Target, a peptidylprolyl isomerase: MIEGTGASPTVSDTVEVHYHGTLTDGTVFDSSVDRGATIKFGLGQVIKGWQEGLAMMKEGGKATLVIPSELAYGDNGSGGAVPPGATLKFEVELFKVNP

Starting antibody Fv: VH: QVQLPESGPRLVKPSETLSLTCSVSGESKLKLYHSWTWIRQHPGKGLEWIGNILYTGKPNYSPSLKTRLTISIDTSKNQFYLRLNSATAADTAVYYCARAYILLLPASYHYFYIDVWGQGTTVTVSS VL: DIVMTQSPLSLPVTPGEPASISCRSSQSLDPGNGNNFLDWYLQKPGQSPQLLIYLEDNQYSGVPDRFSGSGSGTYFTLKISRVEAEDVGVYYCMQNFHRQGTFGQGTKVEIK

Computed backbone of the complex, before any changes:
Amino acid sequence: MIEGTGASPTVSDTVEVHYHGTLTDGTVFDSSVDRGATIKFGLGQVIKGWQEGLAMMKEGGKATLVIPSELAYGDNGSGGAVPPGATLKFEVELFKVNP
Amino acid sequence: QVQLPESGPRLVKPSETLSLTCSVSGESKLKLYHSWTWIRQHPGKGLEWIGNILYTGKPNYSPSLKTRLTISIDTSKNQFYLRLNSATAADTAVYYCARAYILLLPASYHYFYIDVWGQGTTVTVSS
Amino acid sequence: DIVMTQSPLSLPVTPGEPASISCRSSQSLDPGNGNNFLDWYLQKPGQSPQLLIYLEDNQYSGVPDRFSGSGSGTYFTLKISRVEAEDVGVYYCMQNFHRQGTFGQGTKVEIK
């Protein structure tokens, strides 16, 4: 993991990231890396594991987040992409806070 | 490079079923974060979202068409399908199949955007 | 149902000048998380639509930097900083709240 040197985001901030999300069996369920471009979005009400994980990062940093289901989509899952009770693994690279 | 050719009869008689197939090419394995979408465009009019289907086979339909509409997917053939029962002249349109990306990070809502479009096929409903 | 209303419906432009298209939704497109579920598409003459902007202000890969999105809640804007001849076509906003999609009626951009 690479610690960044810039600002750390808060839940009121917007971030620009690359991320690659997998289930425990390695199945990709969401990936900006696969899309070939970073994405900007607000942290206001994303899954709690992201709010907590990114708050510990700094701009320029790269981390692996392993997020248990209670900090992700819980027993309900999310659409067809995330099954009930799933633990999620994210490779995250934080480029900018409030880009 | 992903392509989404549409195929099926271009002329449909009133009261019959409009049936189209979208073949997904340029992708060896369909992804869980993609959904497969049908959109139509009536002559001289704008775009109308018809519905979609997830990799898992769960469809979502436009409320105005829901009672006549079936969307299905065959992941072993990399194809998805549109069936619109009881066709009328009002169903005459260019039909597009499309790929949408499902973005999960914004909370528990299922946001999507359409990133790949087929070239469209004209279906005429007339006697 | 969410209604999407675009303005203007027809926009004659001069190459090199800026252009702006607005899109208004009948309901907020922010589900309460600070993100707006609004996309912009362009359909060039004789072509299939193509994605320009997603999630309000994210530029899709390969889209020229002159295209930008902004707005919040119920009011959204697509801006073209300097129109080029290749930018002619019909622009659509689209909402996708609650797993249903709705396009605006379109804005036809053409060279004056």

The site is a hydrophobic pocket (Tyr19, Phe41, Trp50, Phe90) bordered by Asp30, Arg35, Ile39 and Tyr73. CDR-H3 reaches into it, while the other loops meet the rim. Binder residues are marked VH or VL and numbered sequentially along each chain; unmarked residues are the target's. All structures and binding effects are computed, and none is measured.

VH Y33V/VL N33D is predicted to be damaging relative to the starting design, the current lead. VH Tyr33 lies against Val28, Phe29 and Asp30 and hydrogen-bonds to Asp34, while VL Asn33 touches Gln45. Valine lacks the reach and the hydroxyl of tyrosine, but the mutant cannot be placed reliably, so neither mutation can be singled out.

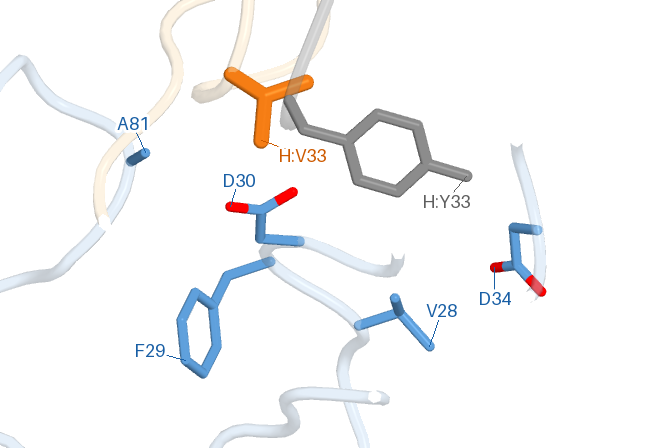
VH Y33V near Val28, Phe29, Asp30 and Asp34, with the old side chain gray, the new one orange and target residues blue. Dashes in these pictures mark polar contacts in a single prediction; the text counts only contacts that most of the models share.

VH L103I is predicted to be tolerated, with no net change, and is not retained. The side chain trades Ile39 for Arg35 and Phe41. VH Tyr113 gains packing against Arg35, and VL Asn35 loses its hydrogen bond to the Gly42 backbone. Either aliphatic isomer seems to suit this pocket edge.

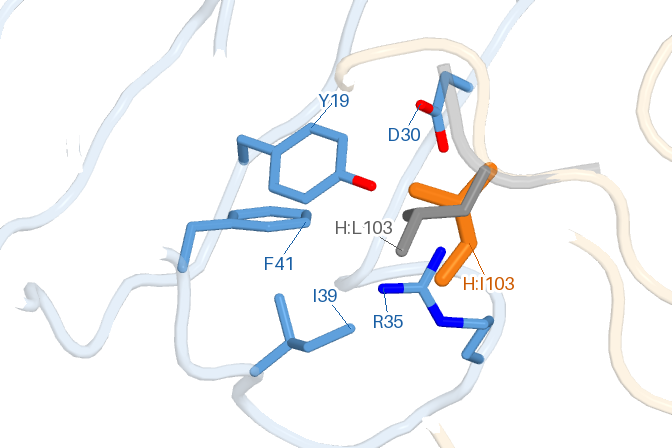
VH L103I with Arg35, Ile39 and Phe41.

For VH L103R, the prediction is severely damaging. A leucine resting on Ile39 becomes a long cation, and no dependable pose emerges. Placing charge beside nonpolar surface and near Arg35 is a plausible cause.

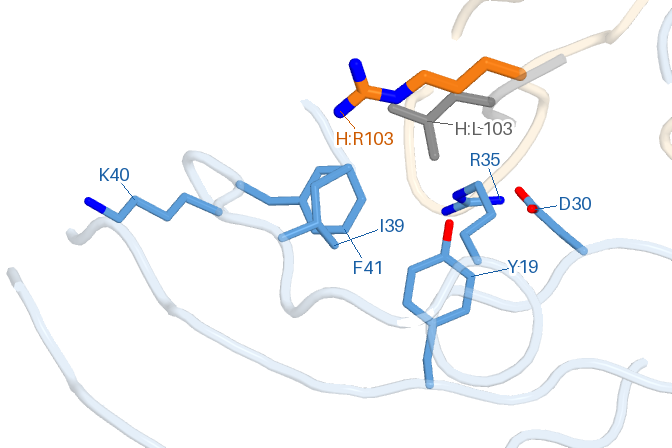
VH L103R with Asp30, Arg35 and Ile39.

VL N35F/D57N/N58D is predicted to be damaging. In the current lead, VL Asn35 touches Phe41 and bonds to the Gly42 backbone, while VL Asp57 and VL Asn58 bond to Lys40. The mutant's placement is uncertain, but neither phenylalanine nor aspartate has a side-chain donor, so hydrogen bonds along this strand may be lost.

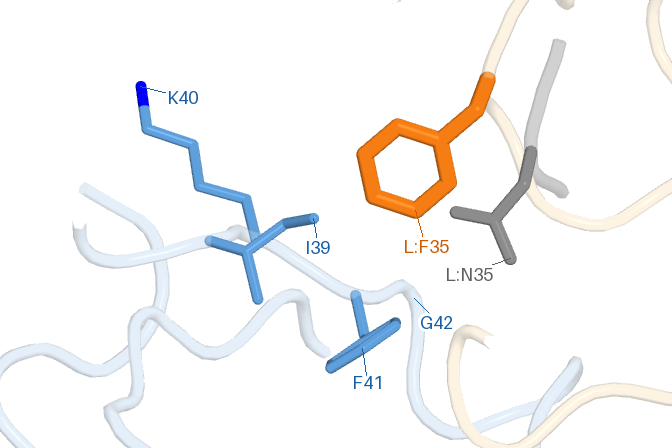
VL N35F with Lys40, Phe41 and Gly42.

VL Y54N/D57R is predicted to be damaging. It removes the framework ring that covers Ile39 and puts a positive charge where VL Asp57 bonds to Lys40 through its backbone. Lost packing or repulsion could be responsible; the pose is too uncertain to tell.

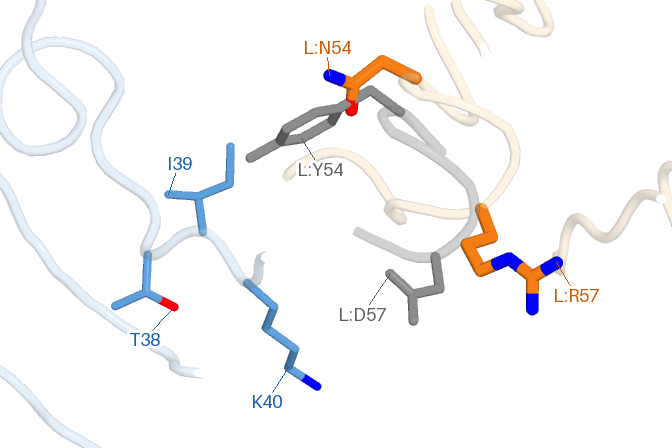
VL Y54N/D57R with Thr38, Ile39 and Lys40.

The prediction for VH L103H is damaging, and the complex is poorly defined. A flat, polar imidazole presumably replaces leucine against Ile39 less well than isoleucine fills the neighboring space.

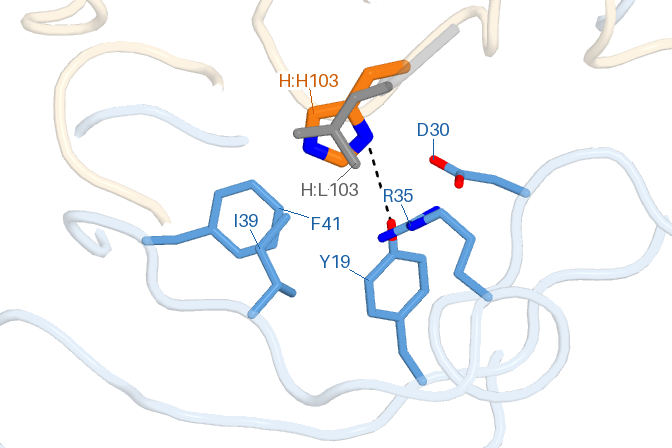
VH L103H with Arg35, Ile39 and Phe41.

VH L104Q is predicted to be advantageous and becomes the current lead. Leucine engages the target only through backbone hydrogen bonds to Asp30 and Tyr73. Glutamine keeps these, lies against Phe29 and Asp30, and hydrogen-bonds to Ser78. Its slender chain and polar tip apparently match this mixed surface.

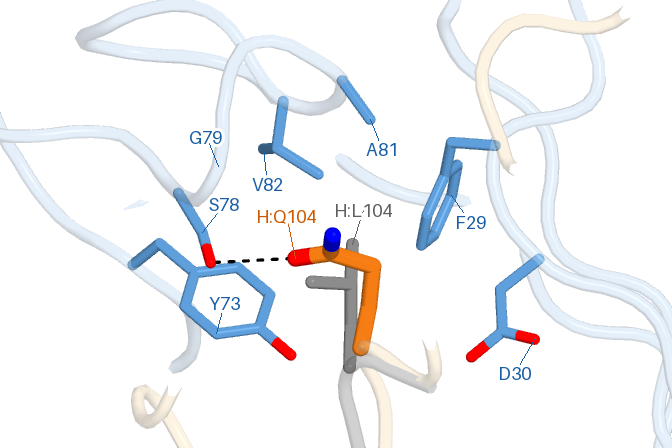
VH L104Q with Phe29, Asp30, Tyr73 and Ser78.

VH L32F/Y33G/L54I is predicted to be damaging. VH Phe32 adds Leu23 and Pro83 to the Thr27 and Ala81 contacts, and VH Ile54 settles against Gly79 and Gly80. VH Gly33 forms a backbone bond with Gly80 but gives up Val28, Phe29 and Asp34. VL also loses contacts at Ile39 and Lys40, suggesting that the Fv shifts toward the glycine loop at the expense of the opposite rim.

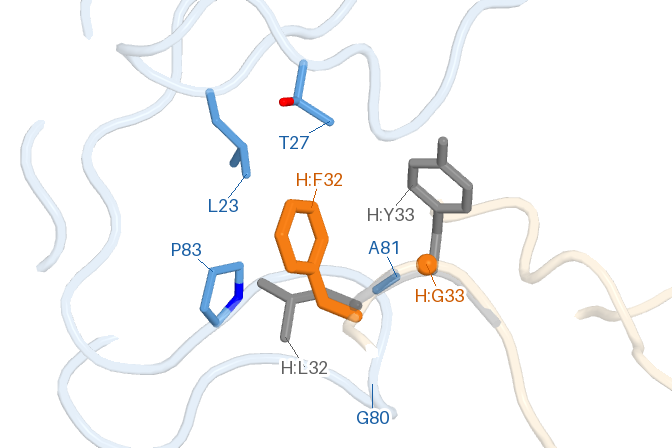
VH L32F/Y33G with Leu23, Thr27, Gly80 and Pro83, the old binder superposed on the new pose.

VH S35A/Y101W is predicted to be advantageous, and both mutations are carried forward. VH Tyr101 hydrogen-bonds to Asp30, Ser31 and Arg35, whereas tryptophan instead lies against Asp34 and Arg35. VH Leu103 moves from Ile39 to Arg35, which VH Tyr113 also packs against. Broader coverage of the arginine may outweigh the lost bonds. VH position 35 has no persistent target contact in either form, but an indirect contribution remains possible.

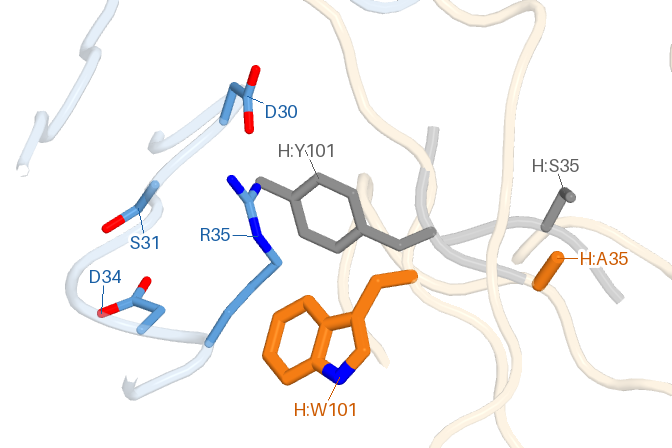
VH S35A/Y101W with Asp30, Ser31, Asp34 and Arg35.

VH L103P/Y109T is predicted to be severely damaging. Proline leaves Arg35 and only grazes Tyr19 and Asp30, while threonine loses the tyrosine's contacts with Gly79 and Ala81. VH Leu105 no longer bonds to Asp30, and VH Tyr33 loses packing against Asp34. Shorter side chains and a constrained backbone may together unsettle CDR-H3.

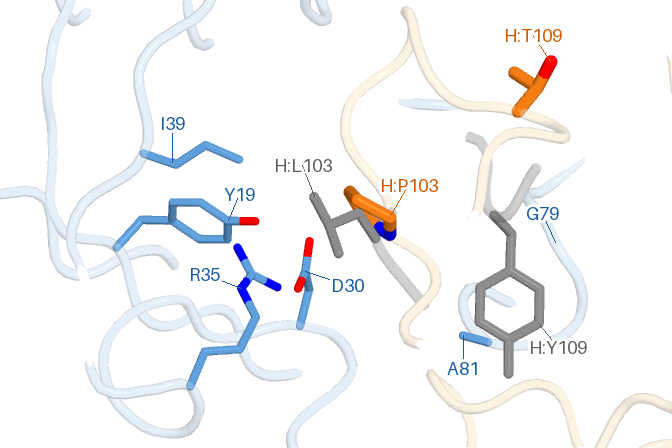
VH L103P/Y109T with Asp30, Arg35, Gly79 and Ala81.

VL N33Q is predicted to be advantageous and joins the current lead. The longer amide shifts its contact from Gln45 to Gly44. The backbones of VH Pro106 and VL Asn35 now hydrogen-bond to Gln45, although VH Tyr113 loses its bond to Arg35. The gain may therefore come from how neighboring residues settle around Gln45.

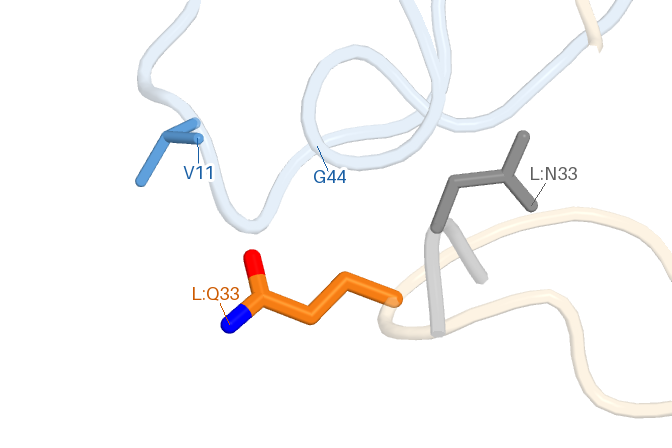
VL N33Q with Val11 and Gly44, the old binder superposed on the new pose.

For VH Y33H/L103E, the prediction is severely damaging, with no trustworthy pose. The tyrosine that spans Val28, Phe29 and Asp34 is shortened, and the leucine against Arg35 becomes acidic. A salt bridge to Arg35 is conceivable, but nearby Asp30 and nonpolar surface may disfavor glutamate. The two effects cannot be separated.

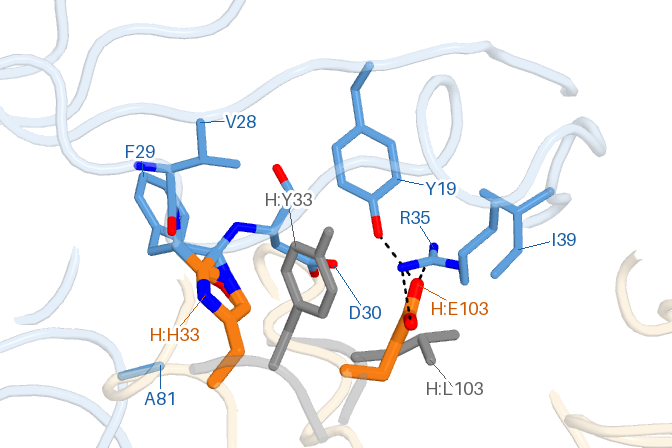
VH Y33H/L103E with Val28, Phe29, Asp30 and Arg35.

VH L105F/VL G32P/G34M is predicted to be damaging. VH Leu105 fills the pocket, touching Tyr19, Phe41, Val46, Ile47, Trp50 and Phe90; phenylalanine keeps only Tyr19 and Phe41. The replacements for the VL glycines lose even their faint contacts. Both backbone bonds to Gln45 disappear, and bonds gained from VL Asn36 to Gln45 and VH Tyr113 to Arg35 apparently do not compensate.

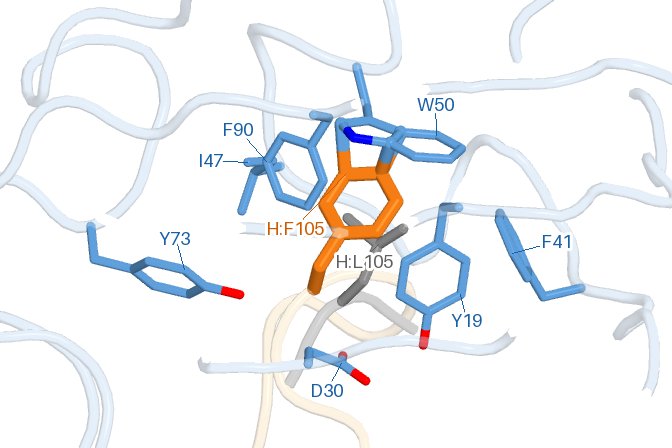
VH L105F with Tyr19, Phe41, Ile47, Trp50 and Phe90.

VH L105F/VL G34N/N35T is predicted to be severely damaging. Here phenylalanine keeps the pocket contacts except Val46, so poor pocket filling is unlikely to be the whole explanation. VL Asn34 only brushes the target, VL Thr35 loses the asparagine's bonds to Lys40 and Gln45, and VH Pro106 also loses its bond to Gln45. Disruption of this polar rim probably contributes.

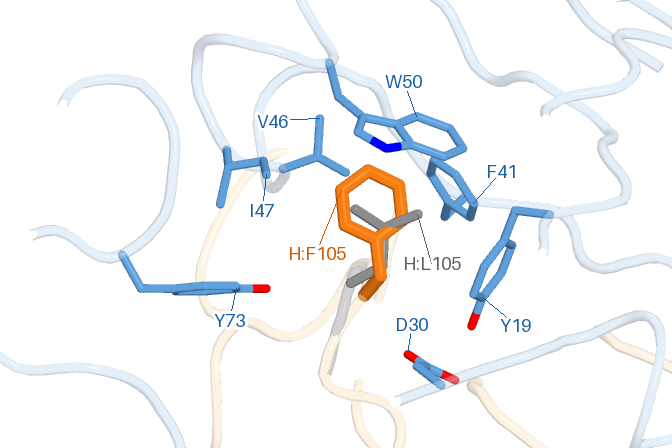
VH L105F with Tyr19, Phe41, Val46, Ile47 and Trp50.

VH L32W alone is predicted to be severely damaging. Leucine fits against Phe29 and Ala81, and the indole may be too bulky for that space, although no reliable pose is available to confirm this.

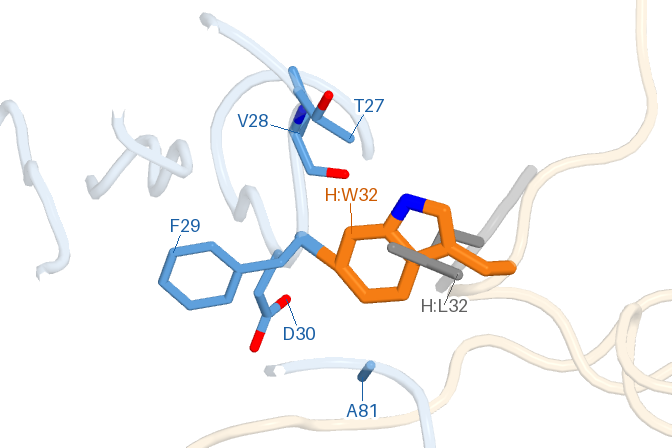
VH L32W with Thr27, Phe29 and Ala81.

VH L103I/P106L/A107R is predicted to be advantageous and is retained. VH Ile103 keeps the Arg35 contact. VH Leu106 stays against Phe41 and exchanges proline's backbone bond to Gln45 for packing. Where alanine has no lasting contact, VH Arg107 runs along Gln45, Val46 and Ile47 and hydrogen-bonds to the Gly44 and Gln45 backbone, as suits a long donor beside exposed carbonyls. VH Leu105 gains a backbone bond with Ile47. Since VH L103I was neutral earlier, the other two mutations are likelier contributors, though neither is isolated.

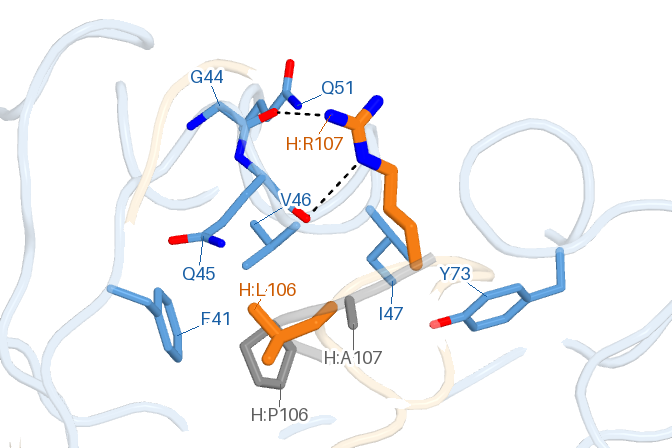
VH P106L/A107R with Phe41, Gly44, Gln45, Val46 and Ile47.

The best design combines VH S35A/Y101W/L103I/L104Q/P106L/A107R with VL N33Q. It has a confidently modelled interface and is predicted to be a large improvement on the start.

Final Fv: VH: QVQLPESGPRLVKPSETLSLTCSVSGESKLKLYHAWTWIRQHPGKGLEWIGNILYTGKPNYSPSLKTRLTISIDTSKNQFYLRLNSATAADTAVYYCARAWIIQLLRSYHYFYIDVWGQGTTVTVSS VL: DIVMTQSPLSLPVTPGEPASISCRSSQSLDPGQGNNFLDWYLQKPGQSPQLLIYLEDNQYSGVPDRFSGSGSGTYFTLKISRVEAEDVGVYYCMQNFHRQGTFGQGTKVEIK

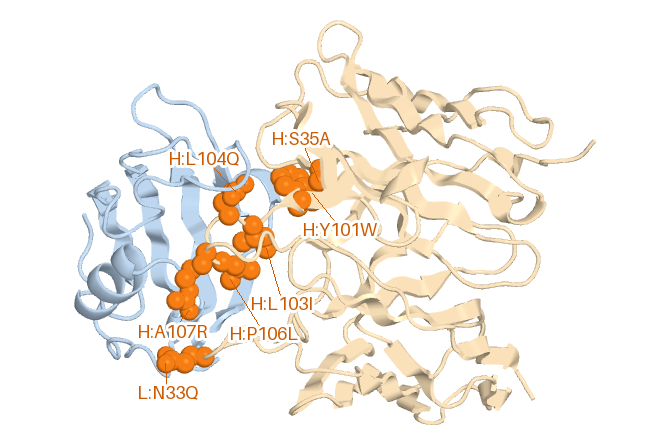
The final complex, with the target pale blue, the binder pale orange and mutated side chains as orange spheres.

The predictions favor a CDR-H3 that anchors leucine at VH 105 in the aromatic pocket and offers backbone hydrogen bonds to Asp30, Tyr73 and Ile47. Around it, they favor tryptophan at VH 101 and leucine or isoleucine at VH 103 against Arg35, and glutamine at VH 104 reaching Ser78. The Gly44–Ile47 segment is best served by leucine at VH 106 with arginine at VH 107, and by glutamine at VL 33. On the rim, the favored designs keep VH Tyr33 at Asp34, VL Tyr54 at Ile39, and VL Asn35, VL Asp57 and VL Asn58 bonding to Gln45 and Lys40.

The clearest substitutions to avoid are arginine or histidine at VH 103 and tryptophan at VH 32. Proline or glutamate at VH 103, phenylalanine at VH 105, smaller residues at VH 33 and replacement of the CDR-L1 glycines are also disfavored, but only on evidence from combined mutations.